# Designing a minibinder for a twin-arginine translocation signal domain-containing protein

Target sequence: MRVLDTASRRRMLGLLAATALTAALSAAWWQAVGRWSMPLYCIQQRGTVWGGLFETPAGLTPVCPTASTYRTEVRTGQSRVEQYTLPTWAPDALLTPLTRAGYVLREDEIRGPGHYSAFLGRTVPAELFYTAVRDGSGTLITISGSP

Starting binder sequence: SKKSKKRLKKMMMQFQRNMRIFFQQIERAAKNGDSPEEIEDMMEQFMRMMERFFIRMMRRLAEQ

The predicted pose of the binder on its target:
Amino acid sequence: MRVLDTASRRRMLGLLAATALTAALSAAWWQAVGRWSMPLYCIQQRGTVWGGLFETPAGLTPVCPTASTYRTEVRTGQSRVEQYTLPTWAPDALLTPLTRAGYVLREDEIRGPGHYSAFLGRTVPAELFYTAVRDGSGTLITISGSP
Amino acid sequence: SKKSKKRLKKMMMQFQRNMRIFFQQIERAAKNGDSPEEIEDMMEQFMRMMERFFIRMMRRLAEQ
């Protein structure tokens, strides 16, 4: 059986404090730098579309734009962009859940054999730009809006 | 005012972002082998769409 004297107690408390400080510095680094370097830097809440607006439908895989402009704008709060891929051509795959969540299609709809674009809006938030383009045999959907 | 300038800046950033996303669509359409005529049609339709979007942005700014 060991007895903790004052020096051992100080060393133990010092170790706990150092651990807590390291964890806090690691979390701060992650928030400031690390998370913005990750491939899914633009996804605010995993498993959902648009930061918890609805659950990601089956078959859709989240991605983020690779150009550094988007990464910088998202990190600084100037833009909000999310992308989703799916293996078949289904350009309007996210339109139904968006309208269920309260978005309304504007009369700015463009449809073609390998592309789709539209604006959606709600009463309060700014408009959301919805685009889809053919990606091999599949679809790449991009949603962008105000942060 | 400072609030109006900040809101205008955010709206202009949104416009620029939508333009970049569209040009990525054009690039992908070209990679997919879409004809120059199809790409030109996409461009014309998109330009009209962005004009209407710009008008809506300006109206929202004026409503403050």
């Amino acid at each position: 059986m060991r007895v903790l004297d004052t020096a051992s107690r100080r060393r133990m408390l010092g170790l706990l404090a150092a651990t807590a400080l390291t964890a806090a510095l690691s979390a701060a680094w992650w928030q400031a730098v690390g998370r913005w370097s990750m491939p899914l830097y633009c996804i605010q809440q995993r498993g959902t579309v648009w930061g918890g607006l609805f659950e990601t439908p089956a078959g859709l895989t989240p991605v983020c734009p690779t150009a550094s402009t988007y990464r910088t704008e998202v990190r600084t709060g100037q833009s909000r962009v999310e992308q989703y891929t799916l293996p078949t051509w289904a350009p309007d795959a996210l339109l139904t859940p968006l309208t269920r969540a309260g978005y309304v299609l504007r009369e700015d709809e463009i449809r073609g054999p390998g592309h789709y674009s539209a604006f959606l809006g709600r009463t309060v938030p700014a408009e959301l730009f919805y685009t889809a383009v053919r990606d091999g045999s599949g679809t790449l959907i991009t949603i962008s809006g105000s942060p | 005012s400072k609030k109006s300038k900040k809101r205008l800046k955010k709206m202009m950033m949104q416009f620029q972002r939508n333009m970049r996303i569209f040009f990525q669509q054009i690039e992908r359409a070209a990679k997919n082998g879409d004809s120059p005529e199809e790409i030109e049609d996409m461009m014309e339709q998109f330009m009209r769409m962005m004009e209407r979007f710009f008008i809506r942005m300006m109206r929202r700014l004026a409503e403050q």

All structures and binding effects described here are inferred by computation, and none has been measured.

## The strands around target S117

What does Q25->K do in the binder's first helix?

Result: The variant is far inferior to the starting design by the score. Q25 hydrogen-bonds to target S117 and the A132 backbone and rests against T131 and V133. With lysine, the binder cannot be placed reliably, perhaps because this largely nonpolar patch accommodates a charge poorly.

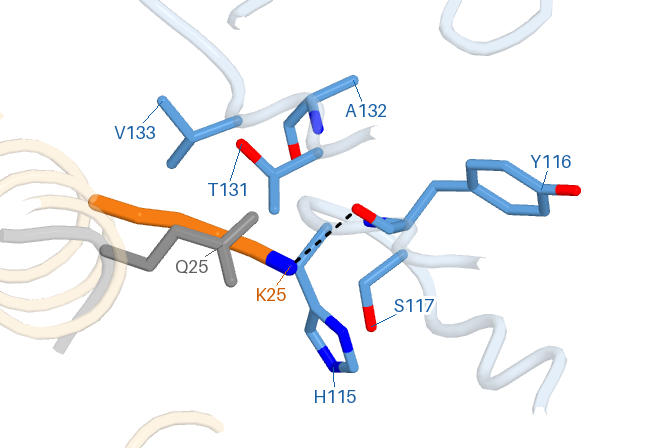
Q25->K near target S117, T131, A132 and V133, with the old side chain gray, the new one orange and target residues blue. Throughout, dashed lines are the polar contacts of just the one model drawn; a bond that most other predictions lack is treated as absent in the text.

How does M42->F fare in the second helix?

Result: It ties in silico, so the starting design remains the incumbent. Methionine touches target H115, and the phenylalanine ring reaches I110 as well, without evident benefit.

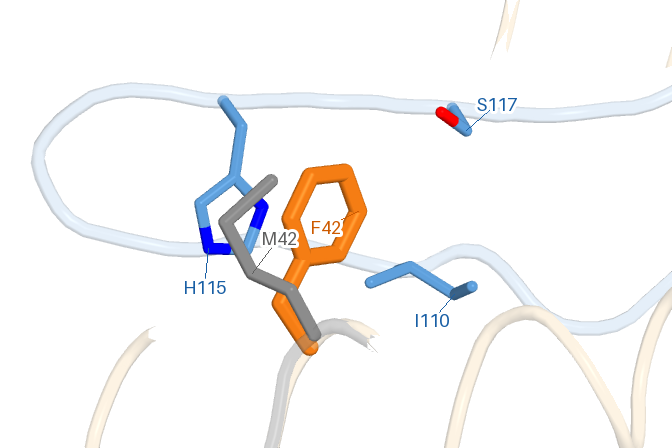
M42->F beside target I110, H115 and S117.

One turn along, what comes of F46->H?

Result: This variant outperforms the starting design in silico and becomes the incumbent. F46 lies against target F129, whereas histidine contacts I110 and S117 and hydrogen-bonds to S117. Binder M50 picks up F129, while binder Q14 loses its hydrogen bond to target S146. A ring that can also pair with a serine hydroxyl seems to suit this spot.

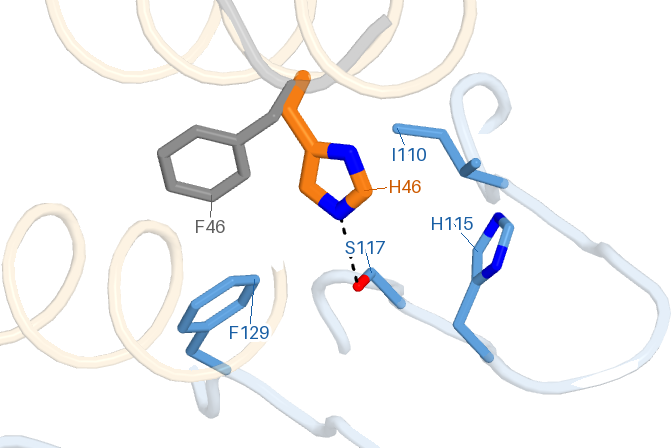
F46->H among target I110, H115, S117 and F129.

## From target I110 across to Y70

What follows from I21->V in the first helix?

Result: By the score, it is inferior to the incumbent. I21 spans target Y70, F129 and T131. Valine, one carbon smaller, keeps the last two and exchanges Y70 for T142. Small gains and losses appear elsewhere, but a poorer fit at this hydrophobic site is a plausible cause.

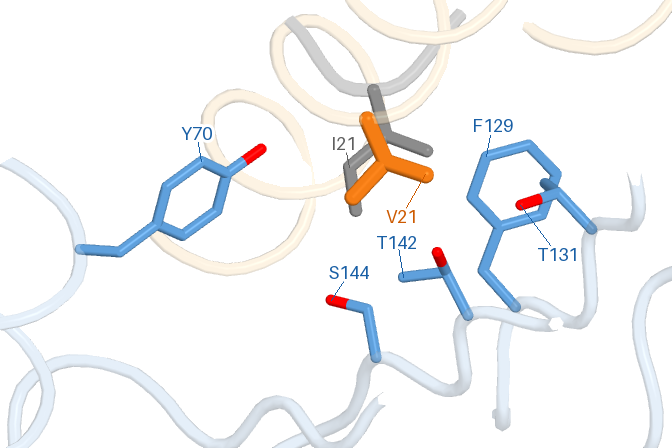
I21->V with target Y70, F129, T131 and T142.

What is the effect of Q45->G in the second helix?

Result: The variant underperforms severely in silico. Q45 leans on target I110, and with glycine no dependable binding arrangement emerges. Glycine both removes that side chain and tends to destabilize helices, so either effect could be responsible.

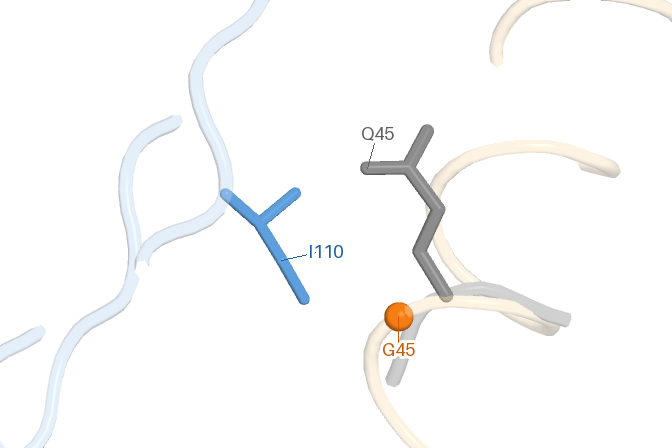
Q45->G near target I110, with the variant laid onto the incumbent's pose.

How does I21->M compare with the incumbent?

Result: It underperforms in silico. Methionine keeps target F129 and T131 and extends to T142 and S144, but leaves Y70. Since both a shorter and a longer side chain fall behind, isoleucine's particular shape may matter more than greasiness alone.

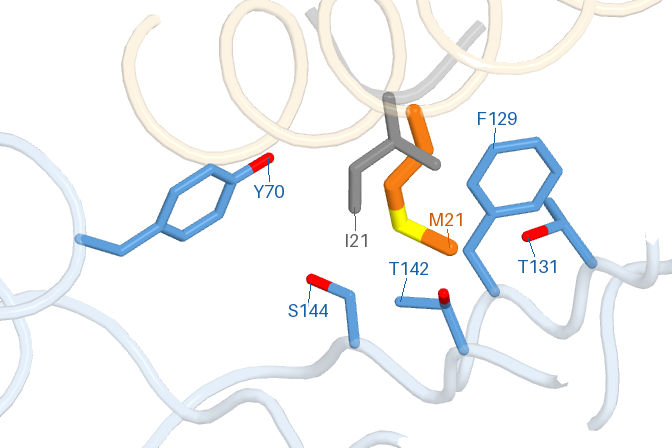
I21->M with target Y70, F129, T131, T142 and S144.

Next door, what does R20->K bring?

Result: The variant is inferior by the score. Both arginine and lysine lie against target Y70 and form a salt bridge with E73, so the contacts do not explain the difference.

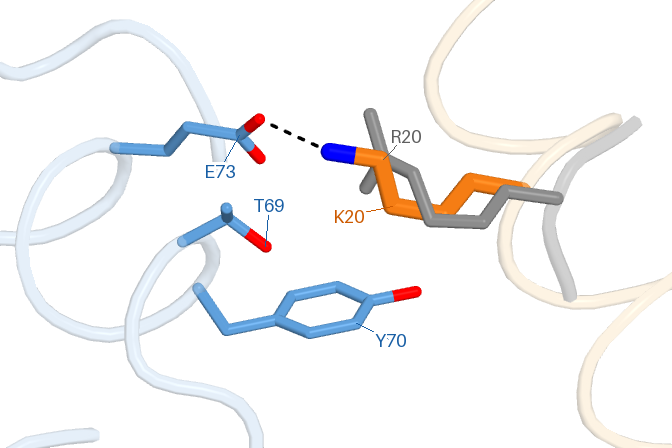
R20->K beside target T69, Y70 and E73.

Where does R17->Y, also in the first helix, leave the design?

Result: In silico, it underperforms the incumbent. R17 hydrogen-bonds to target S79, S144 and the G145 backbone. Tyrosine makes none of these bonds and instead presses against Y70, S79, V81 and S144. A bulky ring with no hydrogen bond to S79 may be a poor match here.

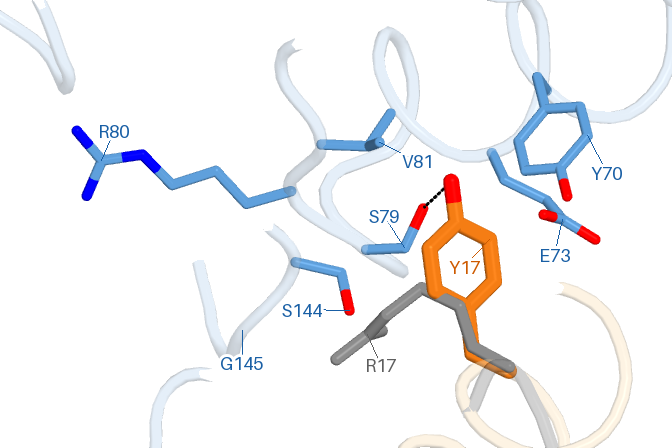
R17->Y near target Y70, S79, V81, S144 and G145.

## Along target P125 to R134

What happens with F53->Y in the second helix?

Result: The score leaves it level with the incumbent, which stays. F53 contacts target F119 and E127, while tyrosine retains only F119. The added hydroxyl finds no hydrogen-bond partner on the target, and the shared ring probably does the useful work.

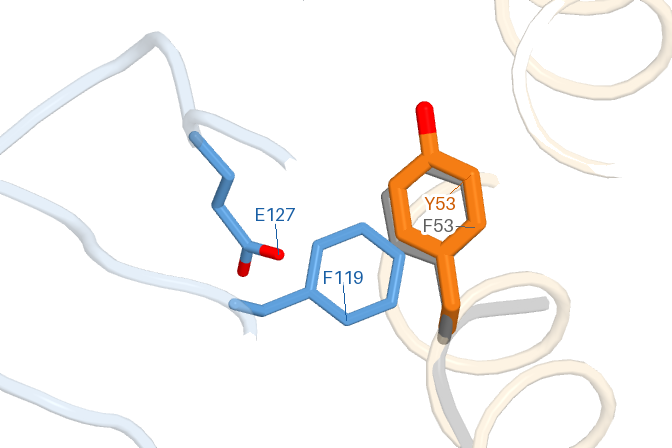
F53->Y next to target F119 and E127.

Near the end of that helix, how does R60->M do?

Result: This variant is far inferior by the score. R60 forms a salt bridge with target E127, rests against P125 and hydrogen-bonds to its backbone, despite the like charge of R106 nearby. Methionine can make no salt bridge or comparable hydrogen bond, but the modelled complex is too uncertain to show what causes the decline.

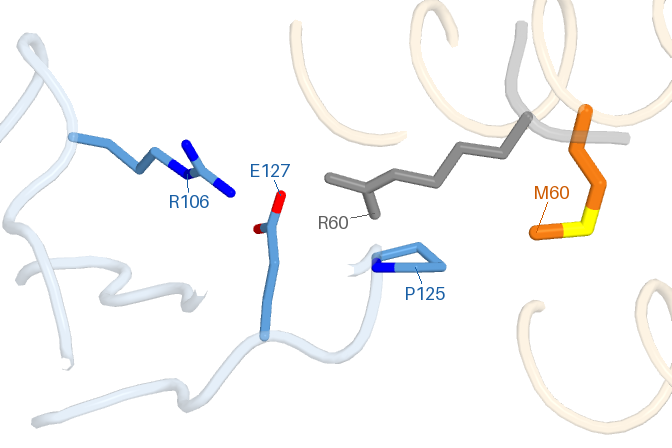
R60->M near target R106, P125 and E127, with the variant laid onto the incumbent's pose.

Back in the first helix, what does Q25->I do?

Result: It is superior by the score and joins H46 in the new incumbent. Glutamine's hydrogen bonds to target S117 and the Y116 and A132 backbones disappear, and isoleucine settles against T131 and V133. Binder I21 also loses touch with target Y70. Together with the lysine variant, this suggests that the site values nonpolar contact above hydrogen bonds.

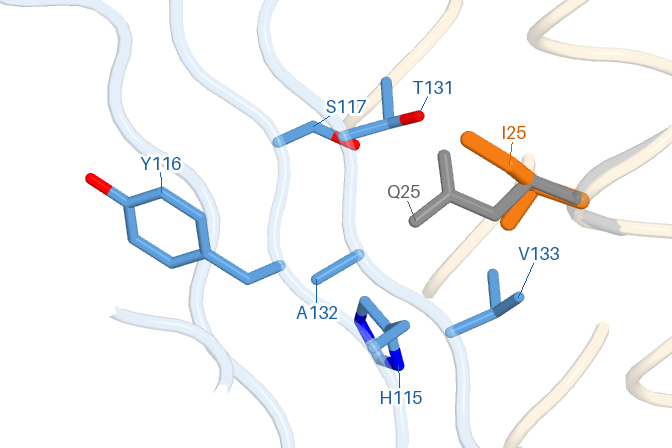
Q25->I among target Y116, S117, T131, A132 and V133.

With I25 in place, how does I21->V fare?

Result: It underperforms the incumbent in silico. Both side chains touch target F129 and T131, and valine adds T142, while binder R17 loses its hydrogen bond to target S79. Y70 is now out of contact for both, so losing it cannot be the general explanation for valine's showing.

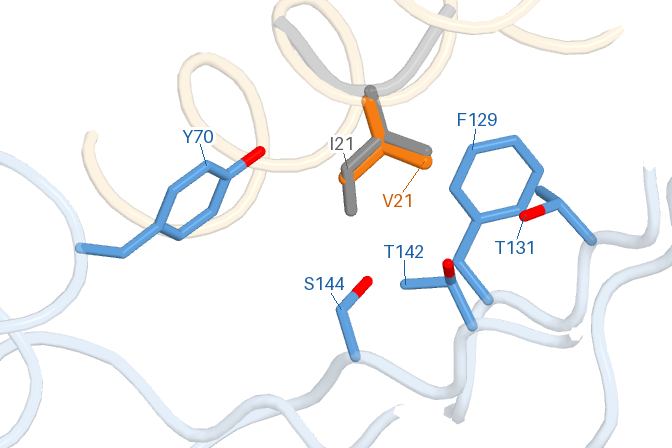
I21->V near target Y70, F129, T131 and T142.

What comes of M57->N in the second helix?

Result: The variant is on a par with the incumbent by the score and is not kept. M57 has no lasting contact with the target, whereas asparagine hydrogen-bonds to E127. Meanwhile, binder N32 loses its bond to the target R134 backbone. An extra hydrogen bond at the edge need not improve a design.

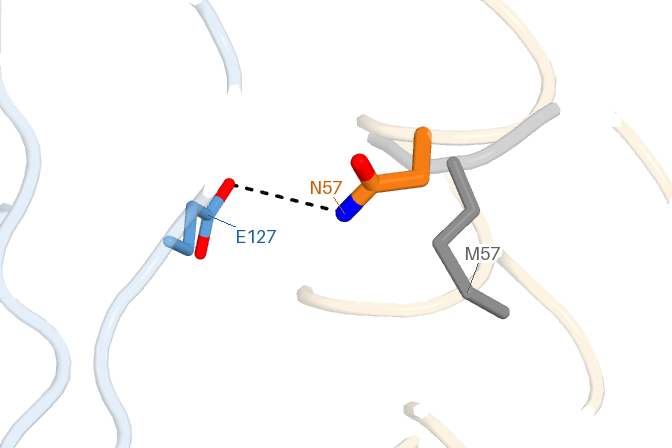
M57->N beside target E127.

What about N32->Q, at the end of the first helix?

Result: The two designs are about even in silico, and N32 stays. Asparagine hydrogen-bonds to the backbone of target R134, but the longer glutamine only grazes that residue. This bond appears dispensable.

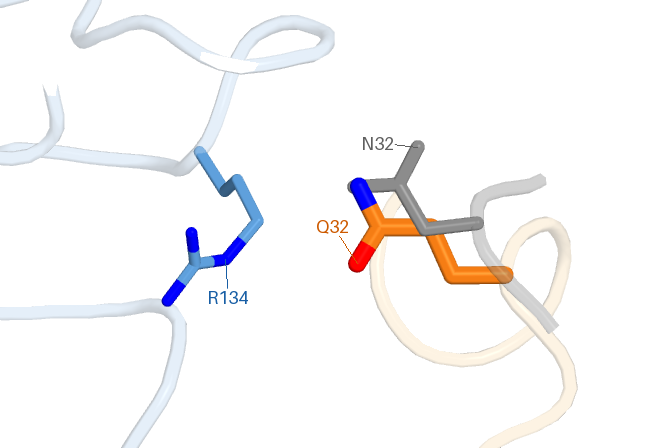
N32->Q beside target R134.

How does the design respond to I21->Y?

Result: By the score, the variant is inferior. Tyrosine keeps target F129, gives up T131 and spreads onto Y70, V81, T142 and S144. Binder R17 loses its hydrogen bonds to target S79 and S144, and binder Q14 its bond to the target E127 backbone. The ring may crowd its neighbours, again suggesting that fit matters more than reach here.

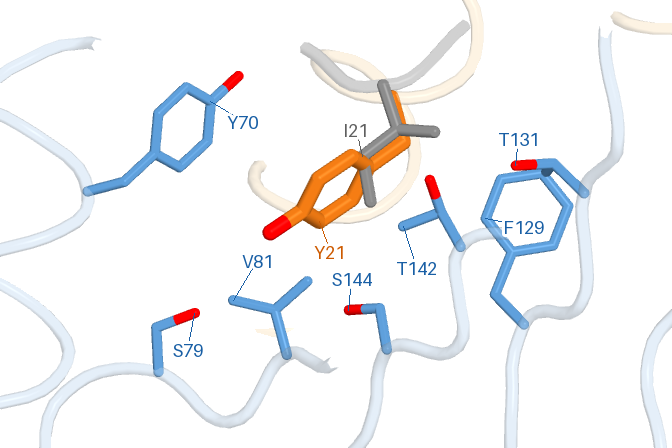
I21->Y among target Y70, V81, F129, T131, T142 and S144.

## The target I110 patch and the flanking loops

What does M49->N do in the middle of the second helix?

Result: It underperforms by a wide margin in silico. M49 covers target D108, E109, I110, S117, F119 and F129. Asparagine keeps F119, touches E107 and hydrogen-bonds to the D108 backbone, while binder H46 shifts from target I110 and S117 to F129. A short polar side chain probably cannot fill the space, allowing the interface to rearrange.

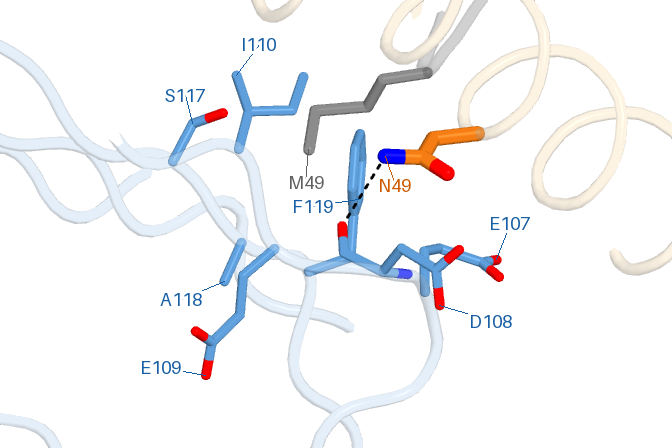
M49->N with target E107, D108, E109, I110, S117 and F119.

Earlier in that helix, what is the effect of M42->L?

Result: It matches the incumbent by the score and is set aside. Leucine touches target H115 just as methionine does. With phenylalanine also neutral, this position seems tolerant of different hydrophobic shapes.

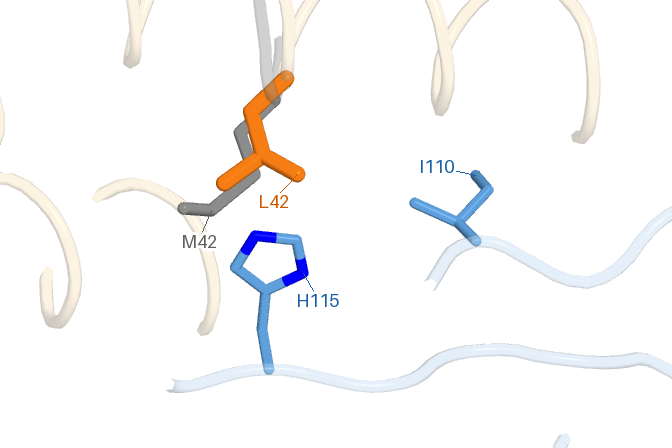
M42->L beside target I110 and H115.

In the first helix, what follows from R17->T?

Result: The variant outperforms the incumbent in silico and replaces it. Threonine keeps the hydrogen bond to target S79 but drops arginine's bonds to S144 and the G145 backbone. Binder M13 now reaches target P147, and binder Q14 meets G145 and S146, although the R28 salt bridge to target D135 and the N32 bond to target R134 are lost. Unlike tyrosine, a small polar residue may let the helix sit closer to this loop while still holding S79.

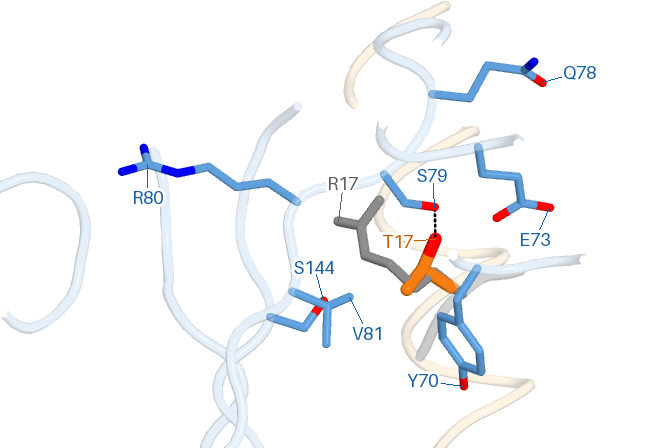
R17->T near target Q78, S79, V81 and S144.

How does R60->Y compare, in the second helix?

Result: In silico there is little to separate it from the incumbent, so R60 stays. Tyrosine rests against target P125 without the backbone hydrogen bond or the salt bridge to E127. The charge is thus not essential in this design. A flat ring against proline may compensate where methionine, tried in an earlier design, does not.

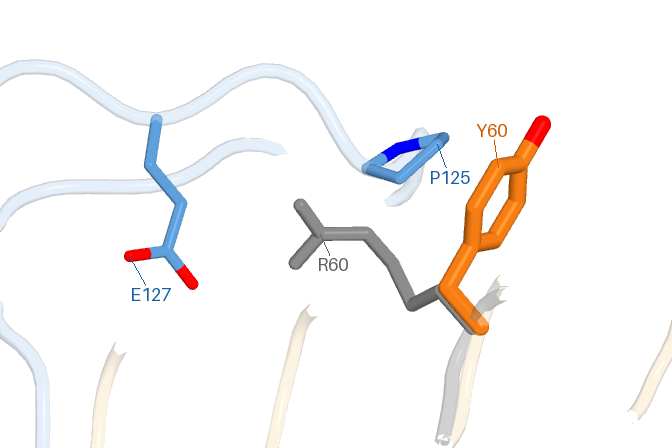
R60->Y beside target P125 and E127.

## The whole interface

The best design carries F46->H + Q25->I + R17->T. It is far superior to the start by the score, and its interface is predicted with confidence.

Final binder sequence: SKKSKKRLKKMMMQFQTNMRIFFQIIERAAKNGDSPEEIEDMMEQHMRMMERFFIRMMRRLAEQ

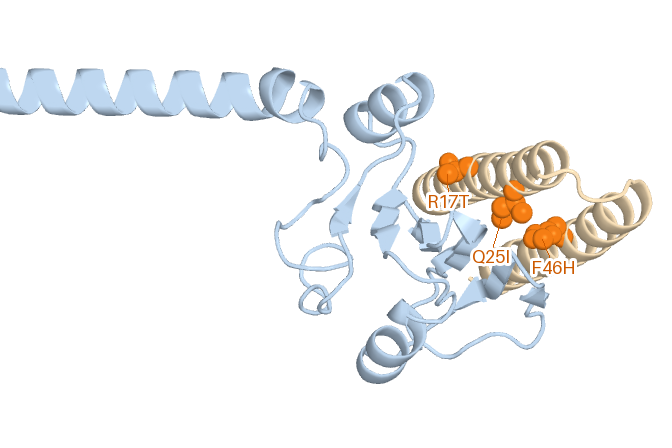
The final complex, with the target pale blue, the binder pale orange and the side chains that differ from the start as orange spheres.

The predictions favor a largely hydrophobic centre across the target's strands. On the binder's first helix, that means isoleucine at 21 against target F129 and T131, and isoleucine at 25 against T131 and V133. On the second, it means methionine at 49 over target I110 and F119, an aromatic ring at 53 against F119, and histidine at 46 to hydrogen-bond with S117.

Around this centre, the predictions favor a small polar residue at binder 17, as with threonine beside target S79, and arginine at 20 facing Y70 and E73. Binder 45 does better with glutamine against target I110 than with glycine, and binder 60 accepts arginine or tyrosine against P125. Binder positions 32, 42 and 57 tolerate the mutations tried.

The changes most strongly disfavored by the predictions are lysine at binder 25, glycine at 45, asparagine at 49 and methionine at 60. They also argue against tyrosine at 17, lysine at 20, and valine, methionine or tyrosine at 21. Overall, this target appears to reward side chains that fit their sites more than side chains that simply touch more residues.